# Design review: a nanobody against a DUF1905 protein

The target was a DUF1905 domain-containing protein from Erythrobacteraceae, possibly one domain of it: MQGEVVSVTGELLGWRNDAGMLATYLKITGEAAQDISAHELHARITSGKRRGFGSVKVEARIGESSWTTSVFPQDEGWFLPVKAAVRRAEALEEGTTTSAEITLL

The starting binder was a 119-residue nanobody: QVQLVESGGGLVQPGGSLRLSCAASGSILRFLAVGWYRQAPGEQRESVASMTALGEINYADSVKGRFTISRDNAKNTVALQMNSLKPEDTAVYYCHAVEPLETGLEDYWGQGTQVTVSS

Co-folded model of the target and the binder:
């Protein structure tokens, strides 16, 4: 269902590759993850096709920053990549607890 | 500049097997997600199989149990093993990768490799 908003609060987690570059993300569990999963299933049943990587397109907001991205499945939940430009604008770093509003598209 | 090059396509009889490979021009570990799409004539491009950097693997319902995605980090390749091929698997198969950049997620696509399943 387009326009549905879920909220997540959690620790910004880090992922490093062999080039040393840090990518960060928020893990989405519990009721928020269930809502995203229901949205994904509805879209898949309606279209008959799964989006790439099993992802769901979203508009994310942290503080004053808003951007279009995707959430990706992880175990029984999801994760939201948080780009470096948002981290810098909102003074976030790995280990910071922050809140995101995620509008499912 | 990231380049993805597919190989391994071809003509095969129903019930046969093919193994597709996607070579990345740099380290495959730079990607948040890698996977395979396909597009048959007159149809939309659809996701076939994918894996994320955090270990999640997804398959389209139509290929589950028949196709297997894997990666070789040392060779910087992603493979798709396709078994029990059917005529409806006929399509151009594209390697797809997503890289997390400062400004957001960036998609990269290969040029595609043709798979034809015909008796």

The target's site spanned strands bearing W15, Y25, F72, P73, Q74, F79 and P81, loops carrying D18, F53, D75 and K83, and a helix with A84, A85 and R88. All structures and binding effects described here were computed, and none was measured. Numbering is sequential along each chain, with no antibody scheme, and every edit is to the binder. The starting nanobody served as the first lead.

## 1. T52L and L105Y

Binder T52 in CDR2 grazed target Q74 and F79, while L105 in CDR3 rested on target F72. Enlarging both was predicted to be damaging. The new leucine reached target F53, F72 and P73, but the tyrosine shifted to target P81, and binder L32 lost target F72 and F79. Added bulk may have displaced useful contacts, though neither edit was isolated.

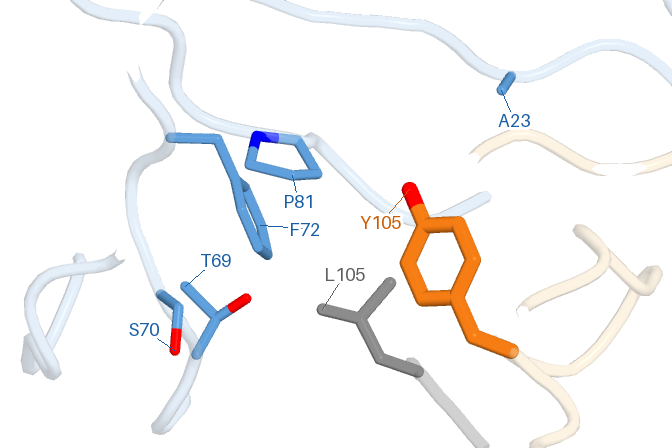
L105Y near target F72 and P81, with the old side chain gray, the new one orange and target residues blue. In every panel, a dashed line is a polar contact in that particular model; the description keeps to bonds found in a majority of the models.

## 2. E56K

Binder E56 in CDR2 lay against target P73 and Q74 and hydrogen-bonded to the backbone of target D75, close to that residue's negative charge. The charge reversal ranked worse. Lysine kept only target P73 and formed no salt bridge, so the lost contacts apparently outweighed any relief from repulsion.

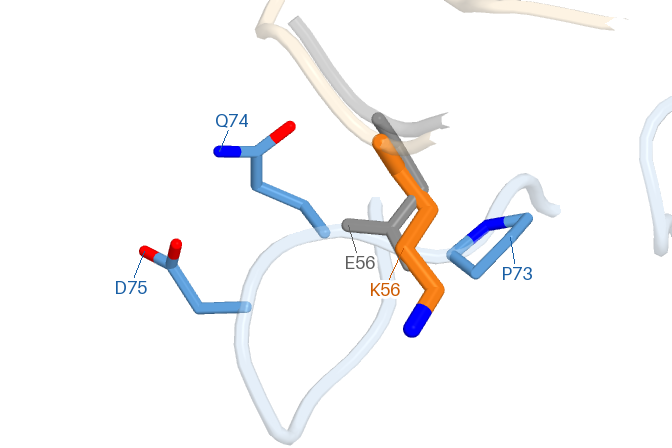
E56K beside target P73, Q74 and D75.

## 3. A53L and E102V

Binder A53 in CDR2 touched target W15. In CDR3, E102 met target A84, made a backbone hydrogen bond with A85 and formed a salt bridge with R88. These edits were predicted to be severely damaging, and the complex could not be modelled reliably. Crowding at the tryptophan or loss of the charge pair could be responsible.

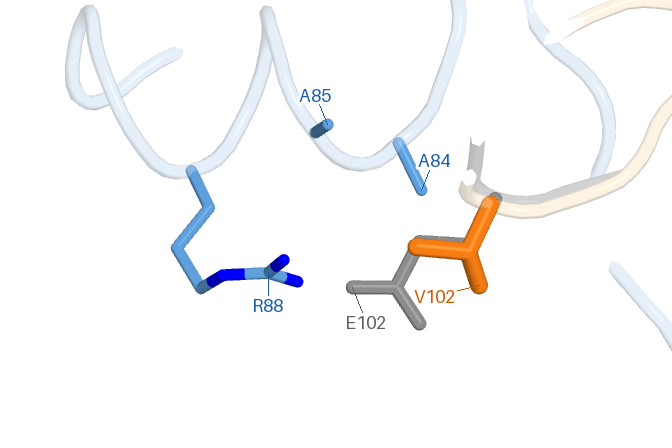
E102V overlaid on the earlier pose, with target A84, A85 and R88.

## 4. S50F

Binder S50 in CDR2 contacted only target F53. With phenylalanine here, the design ranked better and became the current lead. The ring reached target F53, G54 and P73, and this broader nonpolar contact probably more than paid for a lost salt bridge between binder E46 and target K49.

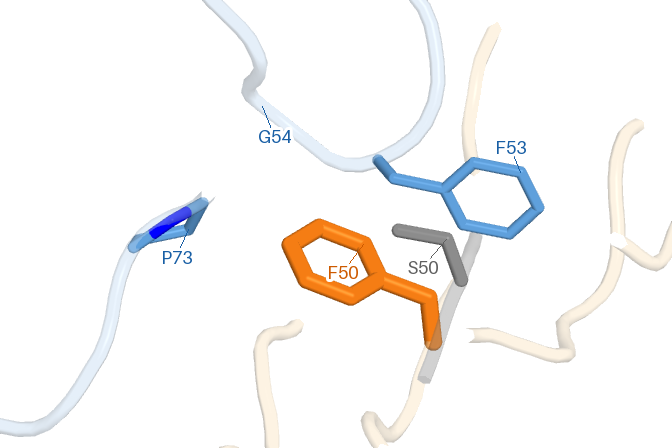
S50F with target F53, G54 and P73.

## 5. L54Y

Binder L54 in CDR2 nestled among target Y25, Q74 and F79. Tyrosine ranked far worse than the current lead and gave no trustworthy binding geometry. A rigid, larger ring plausibly could not fit a space that suited leucine.

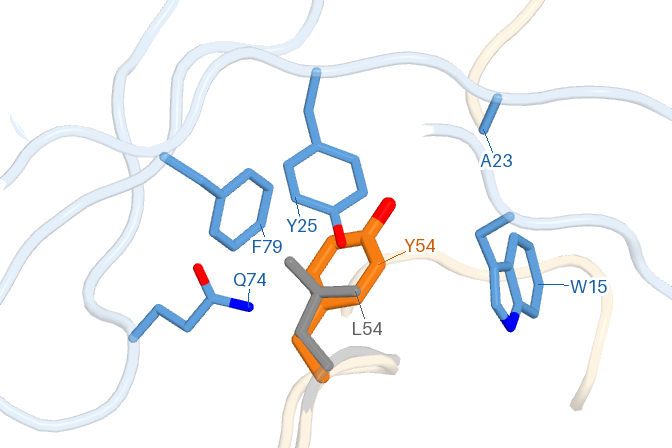
L54Y among target W15, Y25, Q74 and F79.

## 6. F50S and T52N

This design reverted binder F50, which covered target F53, G54 and P73, and replaced T52, which brushed target P73 and F79. It ranked worse. Asparagine hydrogen-bonded to the backbone of target P73, but serine retained only target F53. Given design 4, losing the ring was the likelier cause.

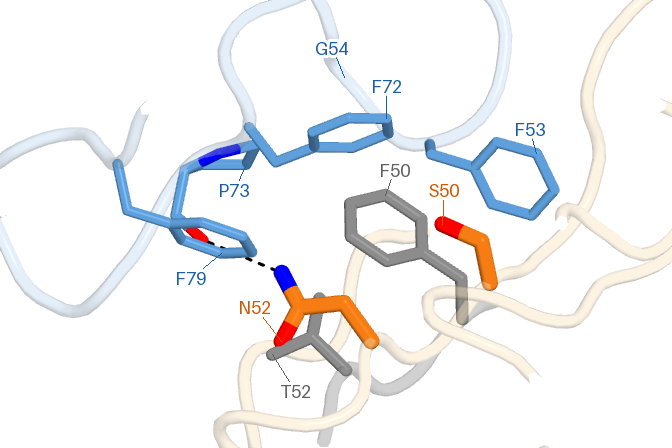
F50S and T52N near target F53, G54, P73 and F79.

## 7. F31L and L54N

Binder F31 in CDR1 had no lasting target contact, whereas L54 sat against target Y25, Q74 and F79. The predicted damage from this pair was large. The binder shifted, leaving L31 still unengaged and N54 just skimming target W15, and binder A53 lost that tryptophan. A polar amide probably could not replace leucine's hydrophobic packing, although F31L may have contributed.

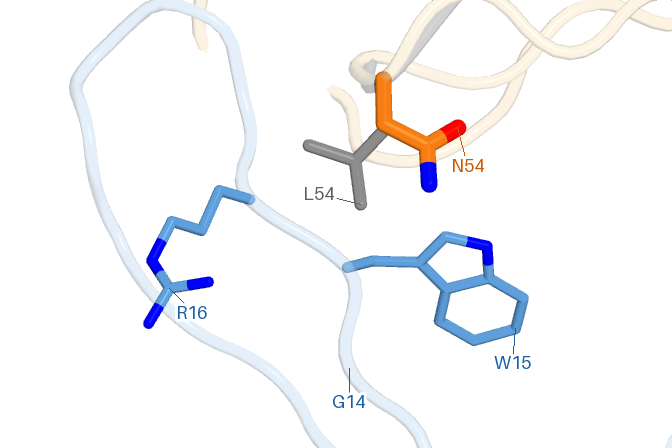
L54N with the old binder overlaid on the new pose, near target G14, W15 and R16.

## 8. A53Y and L54A

These CDR2 edits enlarged binder A53, next to target W15, and trimmed L54, next to target Y25, Q74 and F79. The design ranked far worse, with no dependable pose. Tyrosine may have crowded the tryptophan, or alanine may have left leucine's space empty.

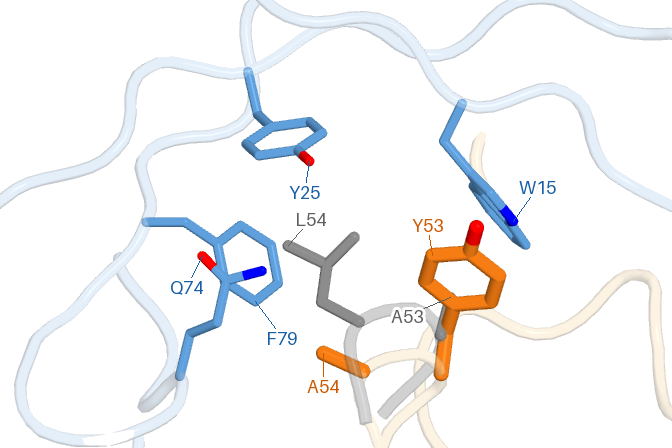
A53Y and L54A with target W15, Y25, Q74 and F79.

## 9. L32G and A97G

In the current lead, binder L32 in CDR1 touched target W15, F72, F79 and P81, while A97 in CDR3 only grazed target F53. Two glycines were predicted to be highly damaging, and the binder's placement became uncertain. Removing a central hydrophobic side chain was the likely cost, perhaps compounded by looser loops.

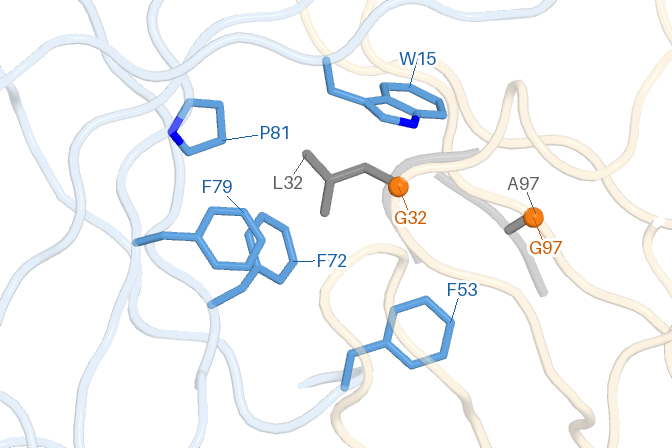
L32G and A97G with target W15, F53, F72, F79 and P81.

## 10. L32I

Here binder L32, amid target W15, F72, F79 and P81, was exchanged for its isomer. Isoleucine ranked worse. It held target F79 and P81 but missed W15 and F72, and binder E102 lost target A84 and A85. Branching nearer the backbone seemed to shorten its reach, suggesting that shape mattered as well as hydrophobicity.

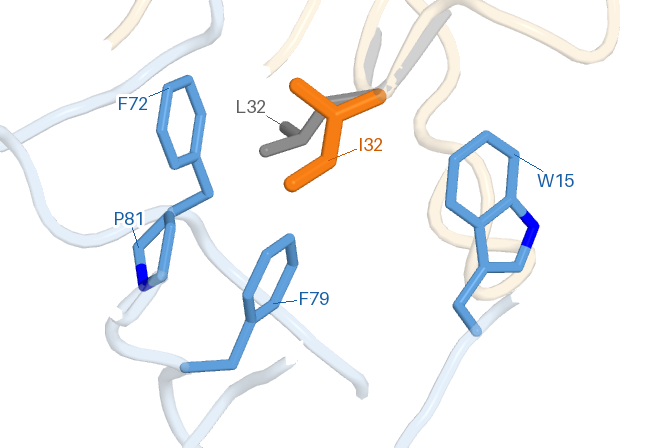
L32I against target W15, F72, F79 and P81.

## 11. L29D and E56G

Binder L29 in CDR1 lightly touched target W15, N17 and D18, and E56 contacted target P73, Q74 and D75. Together the edits were predicted to be damaging. Aspartate met target N17 and hydrogen-bonded to the D18 backbone, but brought two negative charges together. Glycine made only a backbone hydrogen bond to target Q74. Either repulsion or lost packing could explain the result.

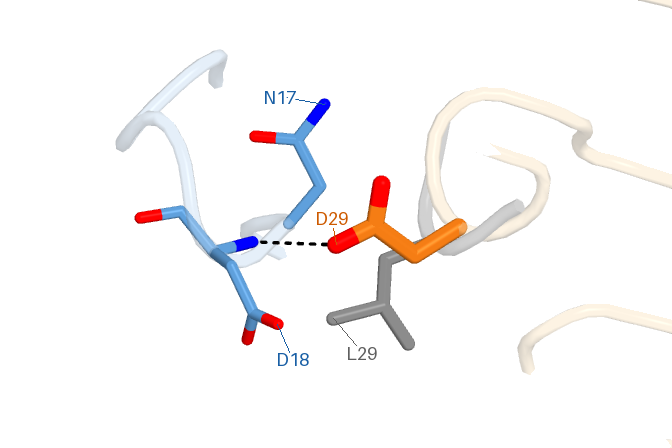
L29D beside target N17 and D18.

## 12. F50N and L54W

Binder F50 lay over target F53, G54 and P73, and L54 adjoined target Y25, Q74 and F79. Replacing both ranked far worse and produced no credible complex. Asparagine removed a favorable ring, and tryptophan was probably too large, but their shares could not be separated.

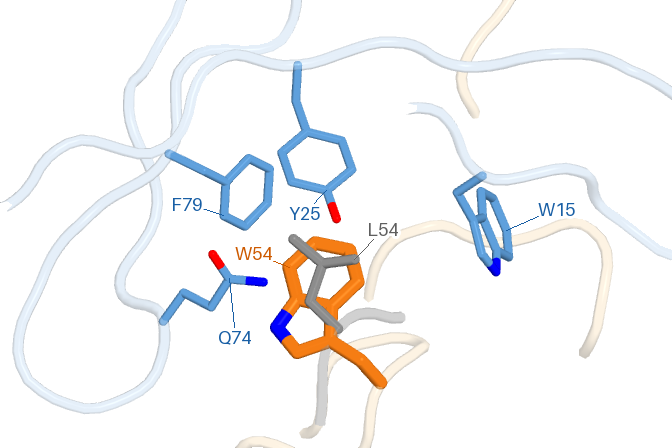
L54W among target W15, Y25, Q74 and F79.

## 13. V34Q and T103F

Binder V34 in CDR1 had marginal contact with target F53, and the backbone of T103 in CDR3 hydrogen-bonded to target K83. This combination was predicted to be very damaging. Both interactions survived and phenylalanine added target A85, while binder E102 lost packing against target R88. These small changes did not explain so large a drop.

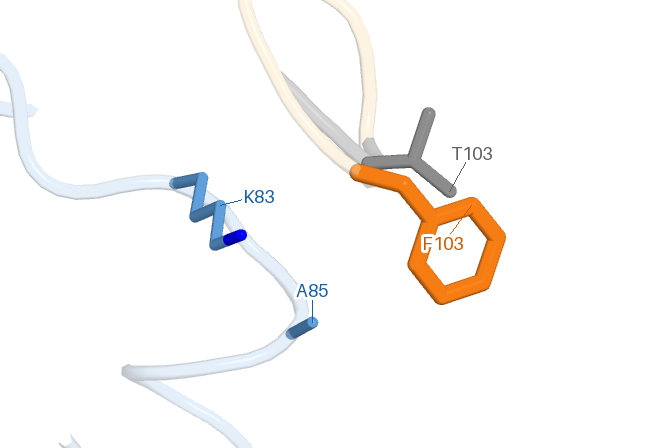
T103F near target K83 and A85.

## 14. L32F and T52N

Binder L32 again started among target W15, F72, F79 and P81, with T52 at the edge of target P73 and F79. The design ranked far worse, and its pose was unreliable. Because T52N had left the complex intact in design 6, albeit alongside another edit, an oversized ring at position 32 was the stronger suspect.

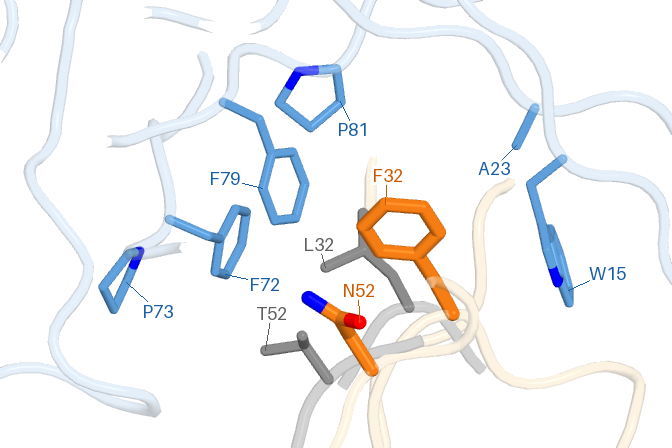
L32F and T52N with target W15, F72, P73, F79 and P81.

## 15. E56Y and P100L

Binder E56 lay along target P73 and Q74 near acidic D75, and P100 in CDR3 touched target W15 and A23. The pair was predicted to be advantageous and became the current lead. Tyrosine kept target P73 and Q74 without the like charge, though it gave up the hydrogen bond to D75. Leucine moved to target P81 and K83, and binder V98 gained target F72. Less repulsion, a repacked CDR3 or both may have helped.

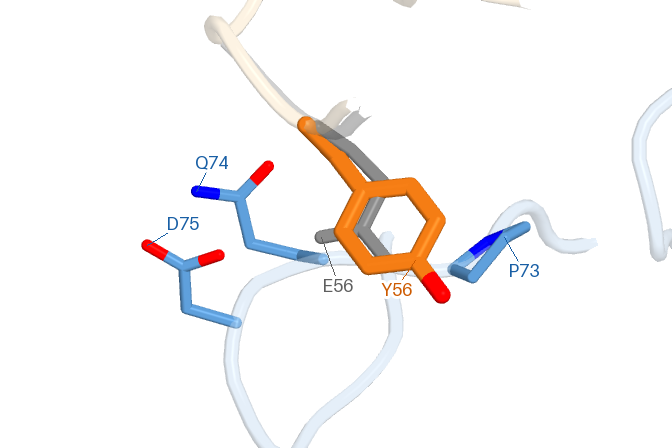
E56Y beside target P73, Q74 and D75.

## 16. L105V

Binder L105, which rested on target F72, was shortened by one carbon. Valine ranked far worse. It only brushed target T69, while binder L32 lost target F79 and binder T103 lost its hydrogen bond to target K83. Leucine's contact with the ring probably helped position the surrounding loops.

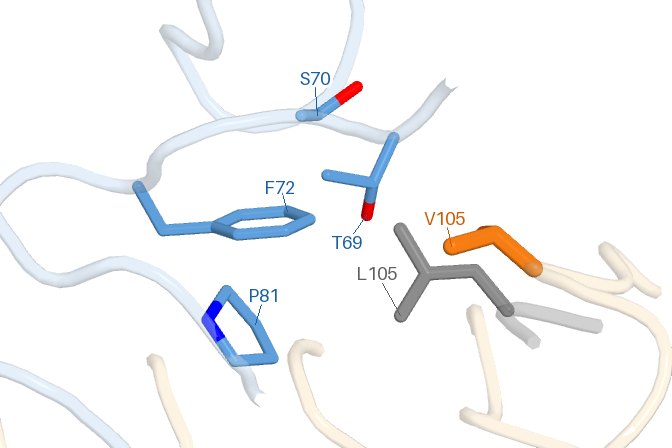
L105V near target T69, S70, F72 and P81.

## 17. E102D and D107H

Binder E102 engaged target A84, A85 and R88, whereas D107 in CDR3 had no persistent contact. The edits were predicted to be tolerated, ranking about level with the current lead, and were not kept. Aspartate preserved only the salt bridge to target R88, and histidine grazed target F53. The charge pair may have been the essential part of glutamate's role.

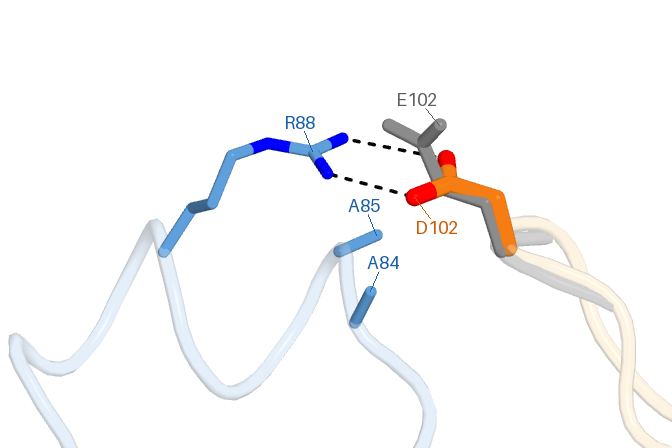
E102D with target A84, A85 and R88.

## 18. L29S and D107H

Binder L29 now leaned on target N17, and D107 remained unengaged. This design ranked better, and both edits entered the current lead. Serine kept target N17 and hydrogen-bonded to both the backbone and side chain of target D18, while histidine again just skimmed target F53. A small, neutral hydrogen-bond donor suits an acidic loop, making serine the likelier contributor, although it was never tested alone.

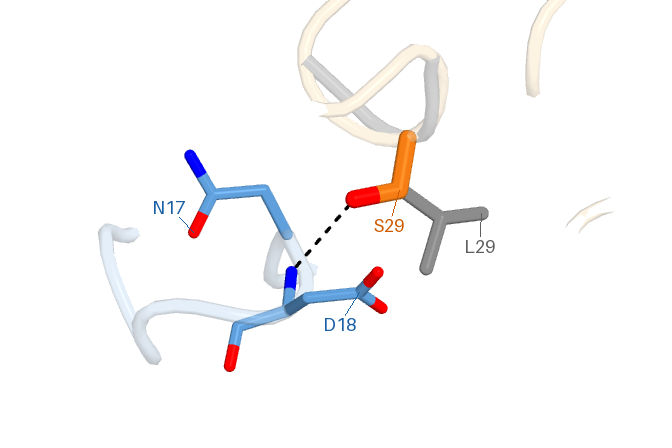
L29S beside target N17 and D18.

## 19. S29K and L105F

Binder S29 touched target N17 and hydrogen-bonded to D18, and L105 contacted target F72. The larger replacements were predicted to be damaging. Lysine traded the hydrogen bonds for a salt bridge with target D18, and phenylalanine spread across target T69, S70 and F72. However, binder V98, L100 and E102 lost target F72, P81 and A85, respectively, suggesting that CDR3 had been nudged out of place.

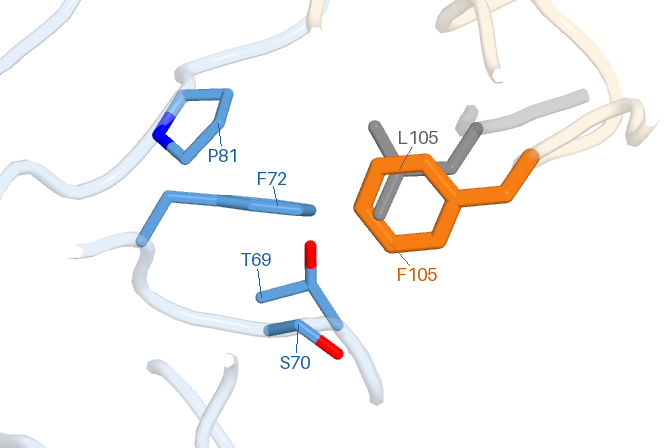
L105F near target T69, S70, F72 and P81.

## What this target wants from a binder

Design 18 was the best overall, carrying L29S, S50F, E56Y, P100L and D107H. It ranked far better than the start, with a confidently predicted interface.

Its sequence was: QVQLVESGGGLVQPGGSLRLSCAASGSISRFLAVGWYRQAPGEQRESVAFMTALGYINYADSVKGRFTISRDNAKNTVALQMNSLKPEDTAVYYCHAVELLETGLEHYWGQGTQVTVSS

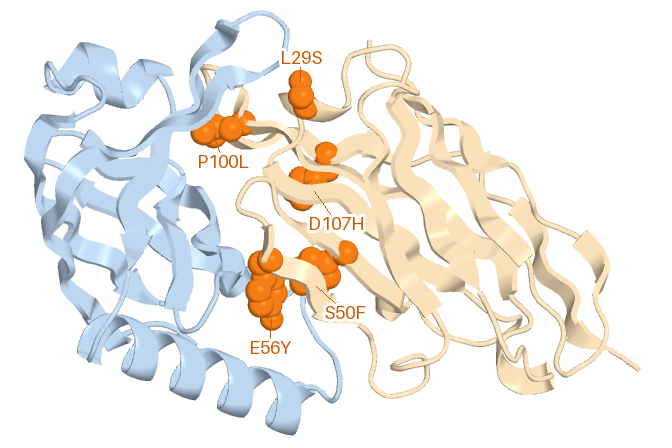
The final complex, with the target pale blue, the binder pale orange and side chains that differ from the start as orange spheres.

The predictions favored closely fitted hydrophobic side chains on the target's aromatic surface. Binder L32 covered target W15, F72, F79 and P81, binder L54 met target Y25, Q74 and F79, and binder L105 rested on target F72. Every design that replaced one of these leucines ranked worse, including a single edit at each position. Binder position 50 favored phenylalanine over serine against target F53 and P73. Binder Y56, along target P73 and Q74, and L100, against target P81 and K83, were supported only as a pair.

At the polar edges, the predictions favored a small neutral donor at binder position 29, facing target D18, and an acid at 102, facing target R88, though both inferences came from paired edits. They argued against resizing the key leucines, adding bulk at binder position 53 beside target W15, and placing lysine at 56 merely because target D75 was nearby.